# Side-chain recognition between a nanobody and EspC

The target was EspC from Kribbella, an excreted virulence factor associated with type VII (ESX) secretion.

Target sequence: MNHIEVPSRVSELVVEAEAIVEALEAKAPGGRWAMTAFSRFRSLQLLGAPYQPYDGDLDGDPAELYEQAAGEIDQLDVSIEQLSWRLALADALRSAAADVRMVQDAYDV

Starting nanobody sequence: QLQLVESGGGLVQAGGSMRLSCAASRNIDIGLMGWHRQAPGKQRELVAKIAGGSTSYADSVKGRFTISRDNTKNTVYLQMNSLKVEDTAVYYCAAVLRRRLRLYWGQGTQVTVSS

Backbone model:
Amino acid sequence: MNHIEVPSRVSELVVEAEAIVEALEAKAPGGRWAMTAFSRFRSLQLLGAPYQPYDGDLDGDPAELYEQAAGEIDQLDVSIEQLSWRLALADALRSAAADVRMVQDAYDV
Amino acid sequence: QLQLVESGGGLVQAGGSMRLSCAASRNIDIGLMGWHRQAPGKQRELVAKIAGGSTSYADSVKGRFTISRDNTKNTVYLQMNSLKVEDTAVYYCAAVLRRRLRLYWGQGTQVTVSS
């Protein structure tokens, strides 16, 4: 279906954002971060790339990382057949950022 | 594998009501359940989600749709009132398990609102 290579930068941003959210969820169970899961995991499904371990710093802002990934996807040159995929992926990434920000704002984190 | 089975769709007149159900095939800890919909030619969009008593709705359905969950049956419901023609879509149940980083989809149920 998708014949275009996703830039490694996009995968790196998403993997880092996921690692940070997983760490935040581990510190604050009780469902607050679970409400972000649909958009985050839809993004992973649309990317089609295998999840990779992340061993870097966990002090970044995951909402910013998802926004940066969406910006990279917006700039991707795609065929007309891939346009709906690019739009859907950018929307899912921005929805993930918005969901993360909603939790951050509600709990001052 | 977790399977999600939707029921309750069909044809309804504008202004009418309909209730969708989605049952999970296993009694397992589901952290987030919800509904998405996809109209012809449009992207799949979130309609409603529920986790741990917290709910969230798309702006287009607030005040008309209500999501609820029966944890003893691993079932989520979508009560749709004051239906409009623009609510016509295939409605998909979705779920995420607490211990799995995976999004599961149902096969979808058609809702058609006629004027």

The site on EspC was largely helical. It included the stretch from A34 to Q45, which presents the nonpolar M35, A37, F38 and F41, and outlying residues such as E22, A88 and D99. Residues are numbered sequentially along each chain, without an antibody numbering scheme. All structures and binding outcomes here were computed, not measured. Each trial made one substitution in the running best, which at first was the starting nanobody.

## 1. S54->I

S54, in the binder's CDR2, lay against target M35. With isoleucine there, the nanobody was predicted to bind about as tightly as before, and serine stayed. I54 also reached target M102 and Y107, but contacts elsewhere shifted: binder G52 gained a backbone hydrogen bond to target Y107, for example, while binder V96 lost target F41. The gains and losses may have cancelled.

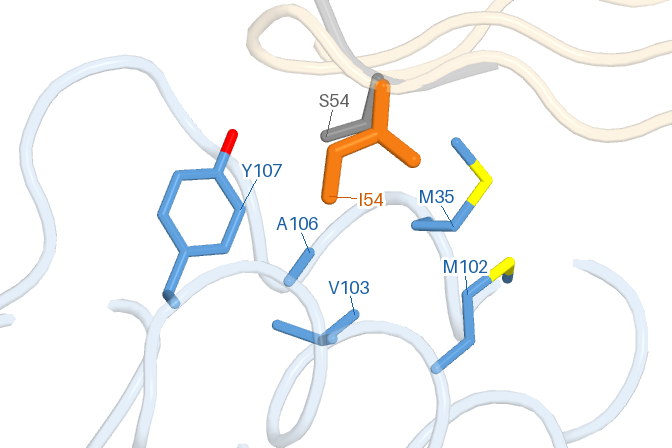
S54->I near target M35, M102, V103, A106 and Y107, with the old binder laid onto the new pose, the old side chain gray, the new one orange and target residues blue. Only one of the repeated predictions is pictured each time, with dashes for its possible hydrogen bonds; the description keeps to bonds found in a majority of the models.

## 2. L103->S

Serine replaced the CDR3 residue L103, which rested on target F38, F41 and R42 and made a backbone hydrogen bond to target Q45. The variant was predicted to bind far more weakly and was set aside. It could not be placed reliably on EspC, so its contacts are unknown. A small polar side chain probably could not cover the aromatic rings as leucine had.

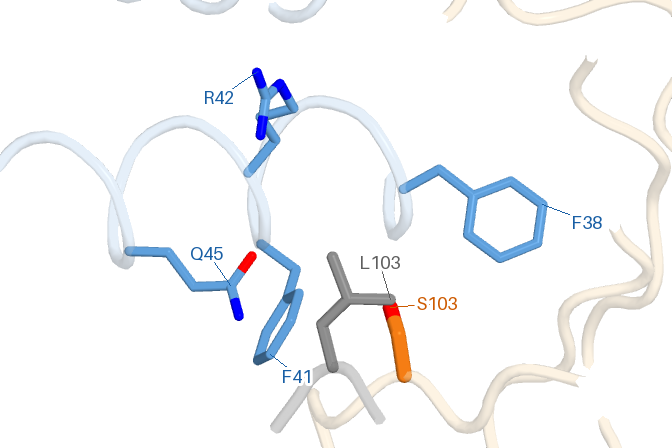
L103->S with target F38, F41, R42 and Q45.

## 3. I50->Q

I50 in CDR2 only grazed target M35. Changing it to glutamine left predicted binding about the same, and the substitution was not kept. Q50 was just as peripheral, which may explain why a change in polarity mattered so little.

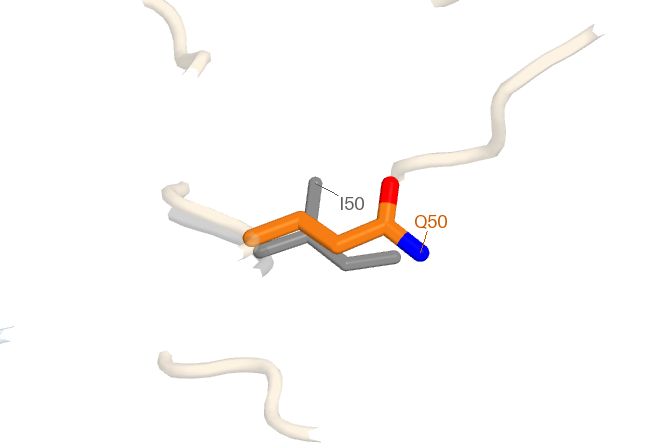
I50->Q, with no target residue near enough to be drawn.

## 4. A95->W

Tryptophan was tried in place of A95, a CDR3 residue in marginal contact with target F38. Predicted binding was essentially unchanged, so alanine remained. Despite its size, W95 hardly met F38 either, suggesting that the added ring was not directed into the interface.

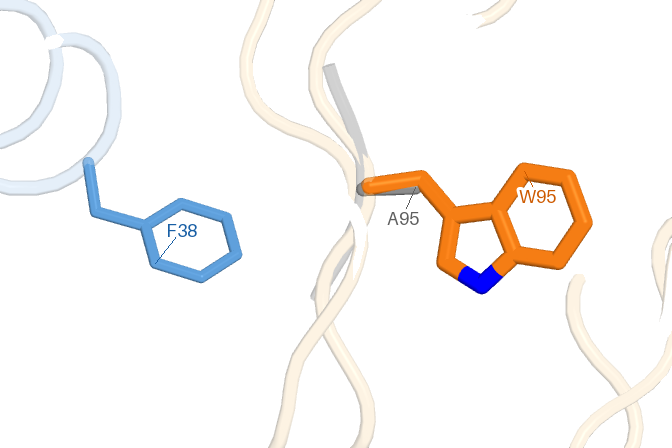
A95->W beside target F38.

## 5. L101->R

L101 in CDR3, which touched target E22 and F41, was changed to arginine. This variant was predicted to bind more tightly and became the running best. R101 kept those contacts, reached target Y51 and formed a salt bridge with E22. Arginine plausibly suited this mixed surface because its hydrocarbon stem can lie along aromatic rings while its positive tip meets a carboxylate.

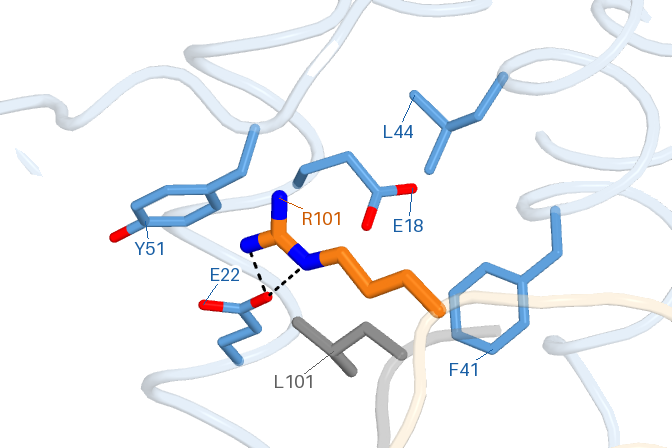
L101->R among target E18, E22, F41, L44 and Y51.

## 6. R102->E

The next binder residue, R102, made only glancing contact with target F41. When glutamate reversed its charge, the nanobody was predicted to bind more tightly, and E102 was carried forward with R101. The new side chain also scarcely touched F41, so direct contacts did not explain the gain. Less repulsion within an arginine-rich CDR3 is one possibility.

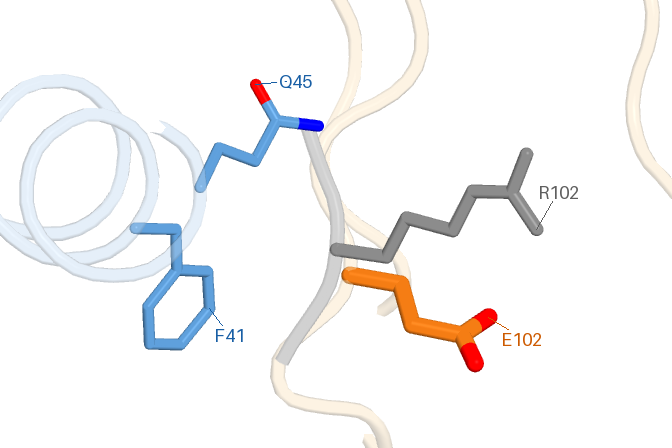
R102->E near target F41 and Q45.

## 7. S54->I

Isoleucine was tried again at binder S54, which still touched target M35, now with R101 and E102 present. The predicted affinity stayed about level, and serine was retained. I54 met target G31 as well as M35, but extra packing at this edge of the site apparently counted for little.

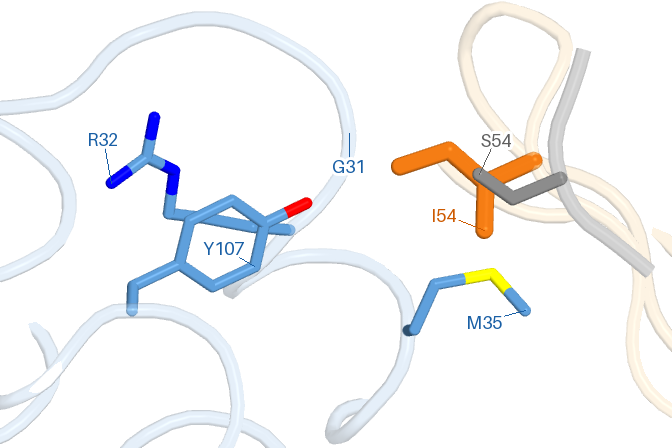
S54->I with target G31, R32, M35 and Y107.

## 8. R101->M

In the model of the running best, binder R101 lay against target F41, L44 and Y51. A variant with methionine in its place was predicted to bind far more weakly and was dropped. M101 kept F41 and touched target E18, but lost L44 and Y51. A flexible, neutral chain seemed unable to replace arginine's reach, or its positive charge near the target's glutamates.

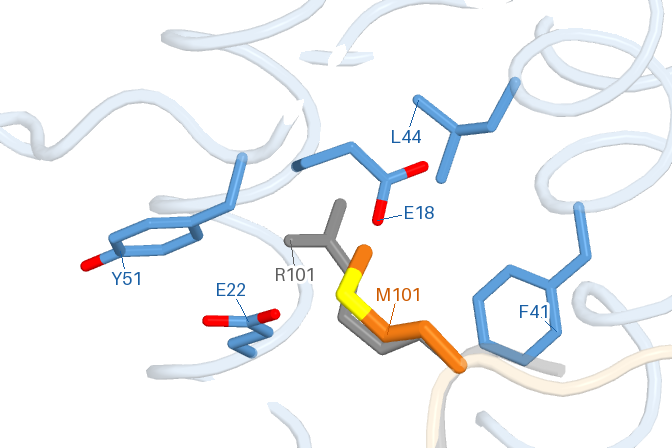
R101->M among target E18, E22, F41, L44 and Y51.

## 9. L103->K

Lysine replaced binder L103, which contacted target F38, F41 and R42 and bonded through its backbone to target Q45. Much weaker binding was predicted, and leucine stayed. No dependable bound arrangement emerged. The likely difficulty was a positive charge placed against nonpolar rings and next to the target's positive R42.

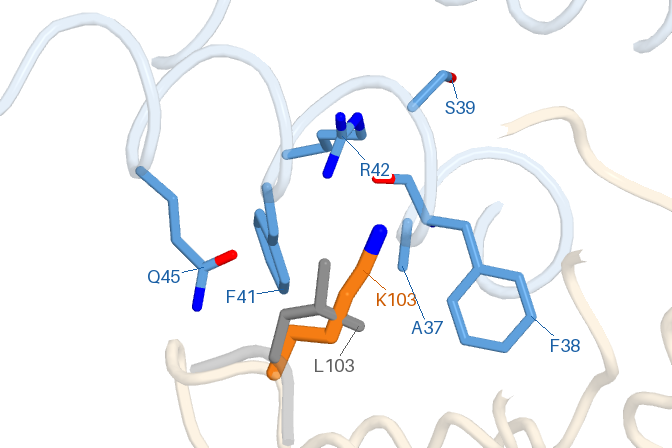
L103->K, with the variant laid onto the earlier design's pose, near target A37, F38, S39, F41, R42 and Q45.

## 10. L103->T

The same leucine, spanning target F38, F41 and R42, was next changed to threonine. The nanobody was predicted to bind more weakly, so the running best stood. T103 touched only F38, and the hydrogen bonds to target Q45 from this position and from binder W105 were gone. Binder Q43 also left target A88. Threonine was probably too short and polar to hold this part of the interface together.

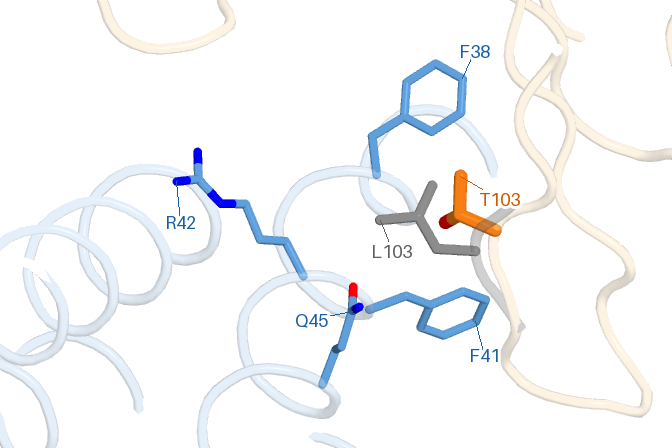
L103->T with target F38, F41, R42 and Q45.

## 11. S56->A

S56 in CDR2 sat at the fringe of target M35. Removing its hydroxyl by substituting alanine made no appreciable difference to predicted binding, and the change was not adopted. A56 remained at the fringe, suggesting that the hydroxyl had contributed little.

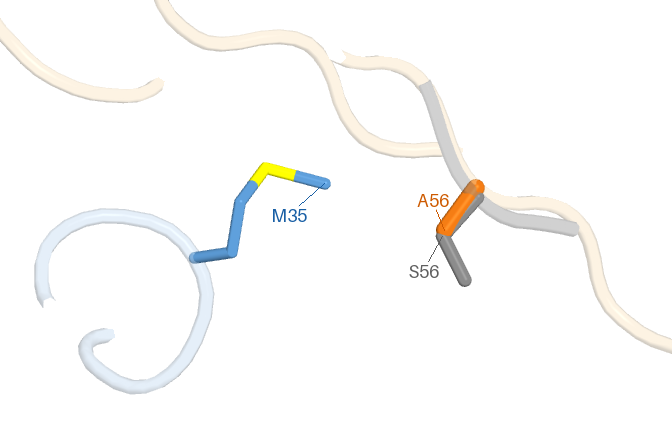
S56->A beside target M35.

## 12. S56->L

Leucine offered a larger side chain at binder S56, which only brushed target M35. This variant was predicted to bind about as tightly as the running best, which kept its place. L56 reached target M102, but that contact may have been too peripheral to matter.

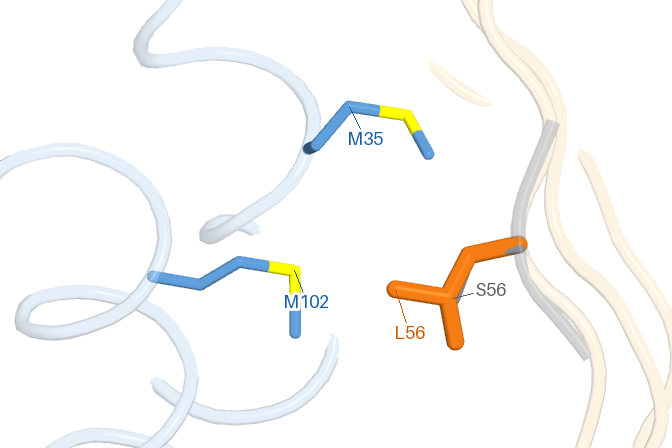
S56->L with target M35 and M102.

## 13. A94->L

A94, at the base of CDR3, directly contacted target F38. With leucine there, the nanobody was predicted to bind far more weakly, and alanine was kept. L94 still touched F38, binder W105 now did too, and binder A51 gained target A34. However, binder L32 lost target A37 and F38, and binder Q43 lost target A88. The added bulk probably crowded the space around F38 and disturbed the surrounding fit.

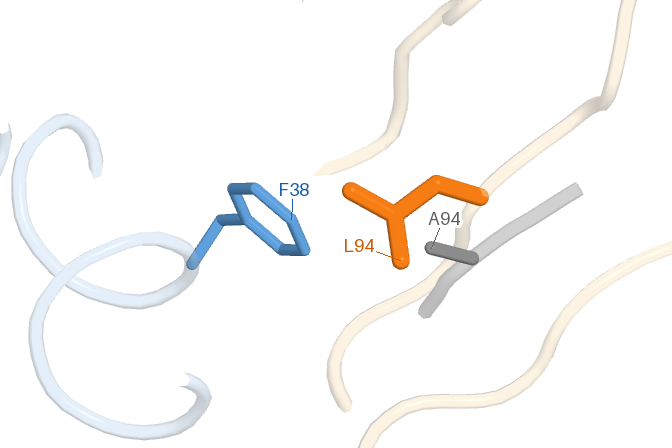
A94->L beside target F38.

## 14. L103->W

Tryptophan took the place of binder L103 against target F38, F41 and R42. Predicted binding fell sharply, and the variant was discarded. Its position on the target was too uncertain for contacts to be assigned. Alongside the serine, lysine and threonine results, this suggested that the position needed a particular size and shape as well as nonpolar character.

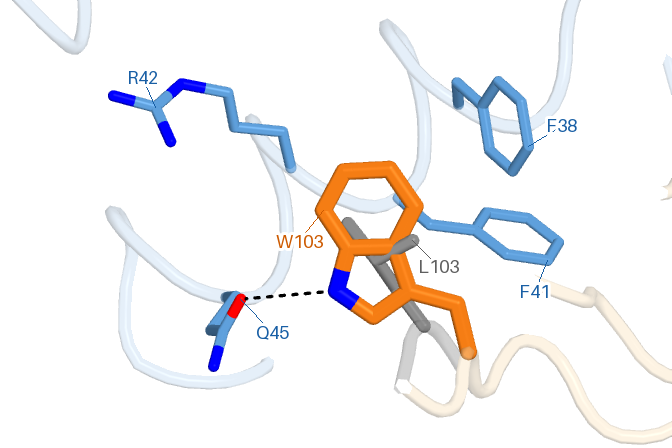
L103->W with target F38, F41, R42 and Q45.

## 15. A51->L

A51 in CDR2, which touched target M35, was enlarged to leucine. The variant was predicted to bind more tightly, and L51 joined R101 and E102 in the running best. L51 spread across target G31, A34 and M35, while binder K49 lost its salt bridge to target D99. The target's small glycine and alanine probably left room for a medium-sized nonpolar group, whose packing outweighed that loss.

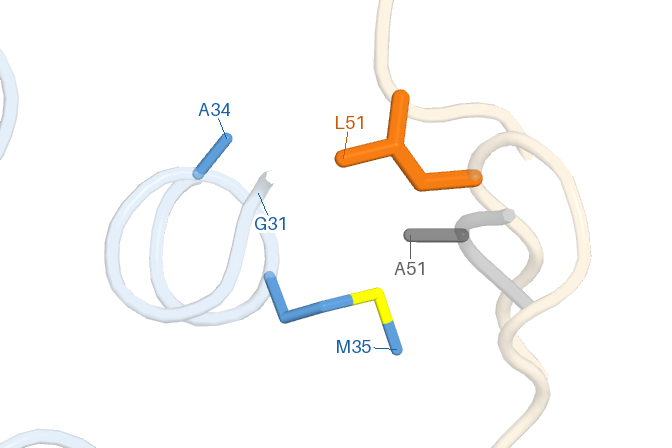
A51->L with target G31, A34 and M35.

## 16. A95->W

Binder A95, still scarcely touching target F38, was changed to tryptophan in the updated running best. This time the nanobody was predicted to bind more weakly, and alanine stayed. W95 gained no real hold on F38, and binder S54 lost contact with target M35. The local contacts gave no clear cause, but a substitution tolerated in one sequence had become unfavorable in a close relative.

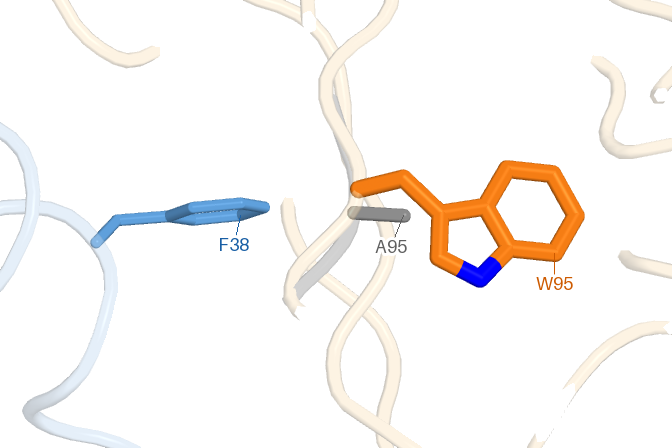
A95->W near target F38.

## 17. L32->F

L32 in CDR1 nestled among target M35, A37 and F38. Its phenylalanine variant was predicted to bind far more weakly and was not retained. The complex could not be modelled with confidence. A larger, rigid ring may not have fitted the space occupied by the branched leucine.

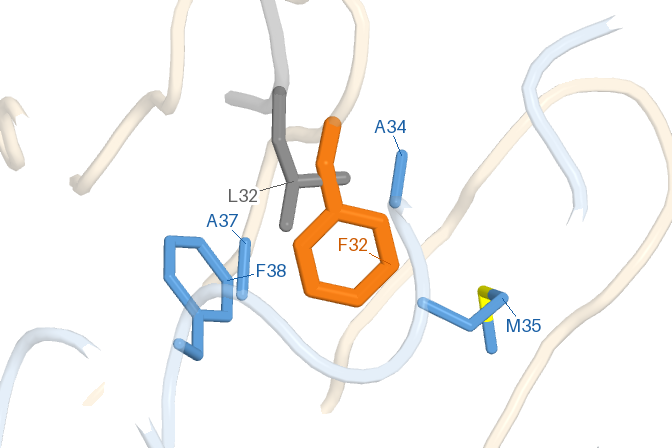
L32->F with target A34, M35, A37 and F38.

## 18. L51->W

Tryptophan replaced binder L51, which covered target G31, A34 and M35. The prediction was for weaker binding, so leucine remained. W51 kept A34 and M35 but lost G31. Although the salt bridge from binder K49 to target D99 returned, binder S54 parted from target M35 and binder R101 from target L44. The position appeared to favor an intermediate size, between alanine and tryptophan.

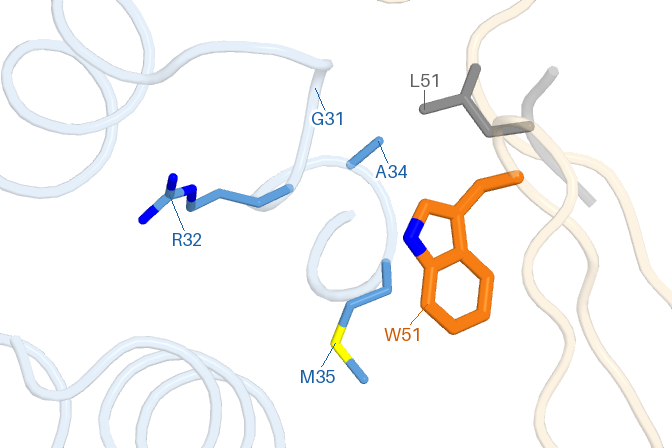
L51->W with target G31, R32, A34 and M35.

## 19. S56->M

Methionine was substituted for binder S56, at the margin of target M35. Predicted binding was about the same, and the running best was unchanged. M56 touched target M102, and binder K49 regained its salt bridge with target D99. As with leucine here, reaching M102 seemed to bring little benefit.

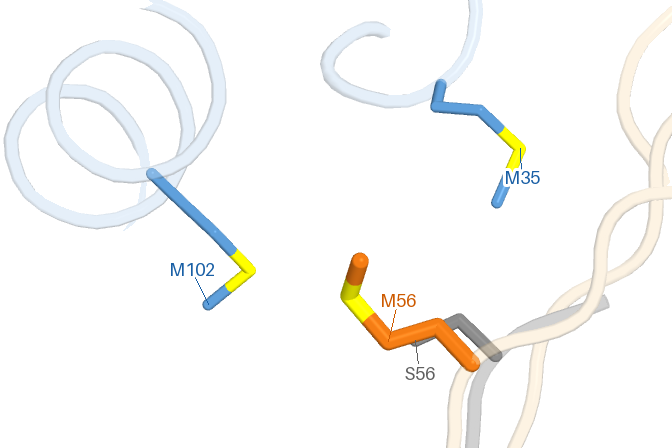
S56->M with target M35 and M102.

## The best design and what the target favored

The best design carried A51->L, L101->R and R102->E. It was predicted to bind far more tightly than the starting nanobody, and its interface was modelled with confidence.

Final sequence: QLQLVESGGGLVQAGGSMRLSCAASRNIDIGLMGWHRQAPGKQRELVAKILGGSTSYADSVKGRFTISRDNTKNTVYLQMNSLKVEDTAVYYCAAVLRRRRELYWGQGTQVTVSS

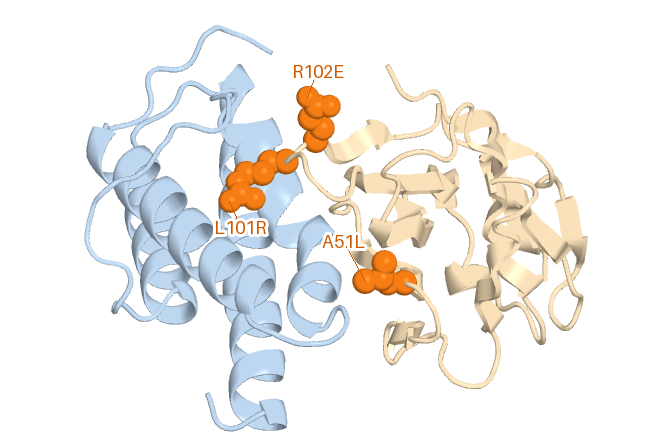
The whole final complex, with EspC pale blue, the nanobody pale orange and the side chains that differ from the start as orange spheres.

The predictions favored a close, mostly nonpolar fit around target F38 and its neighbors M35, A37 and F41. Binder L32, A94, V96 and L103 surrounded F38, together with H36, L46 and K49. Among the residues compared, leucine was preferred at positions 32 and 103, and the small alanine at 94. Hydrogen bonds bordered this core, from binder K49 to the backbone of target M35, and from binder W105 and the L103 backbone to target Q45.

On either side, the predictions favored a medium-sized aliphatic residue at binder position 51 and a long, positive one at 101. In the final model, R101 lay against target F41, L44 and Y51 and formed salt bridges with target E18 and E22. Glutamate was preferred to arginine at binder position 102, for reasons the contacts did not reveal, while positions 50, 54 and 56 were indifferent to the substitutions tried.

On these predictions, a binder should avoid small polar, charged or very bulky residues at 103, added bulk at 32 and 94, tryptophan at 51 and 95, and a purely nonpolar side chain at 101.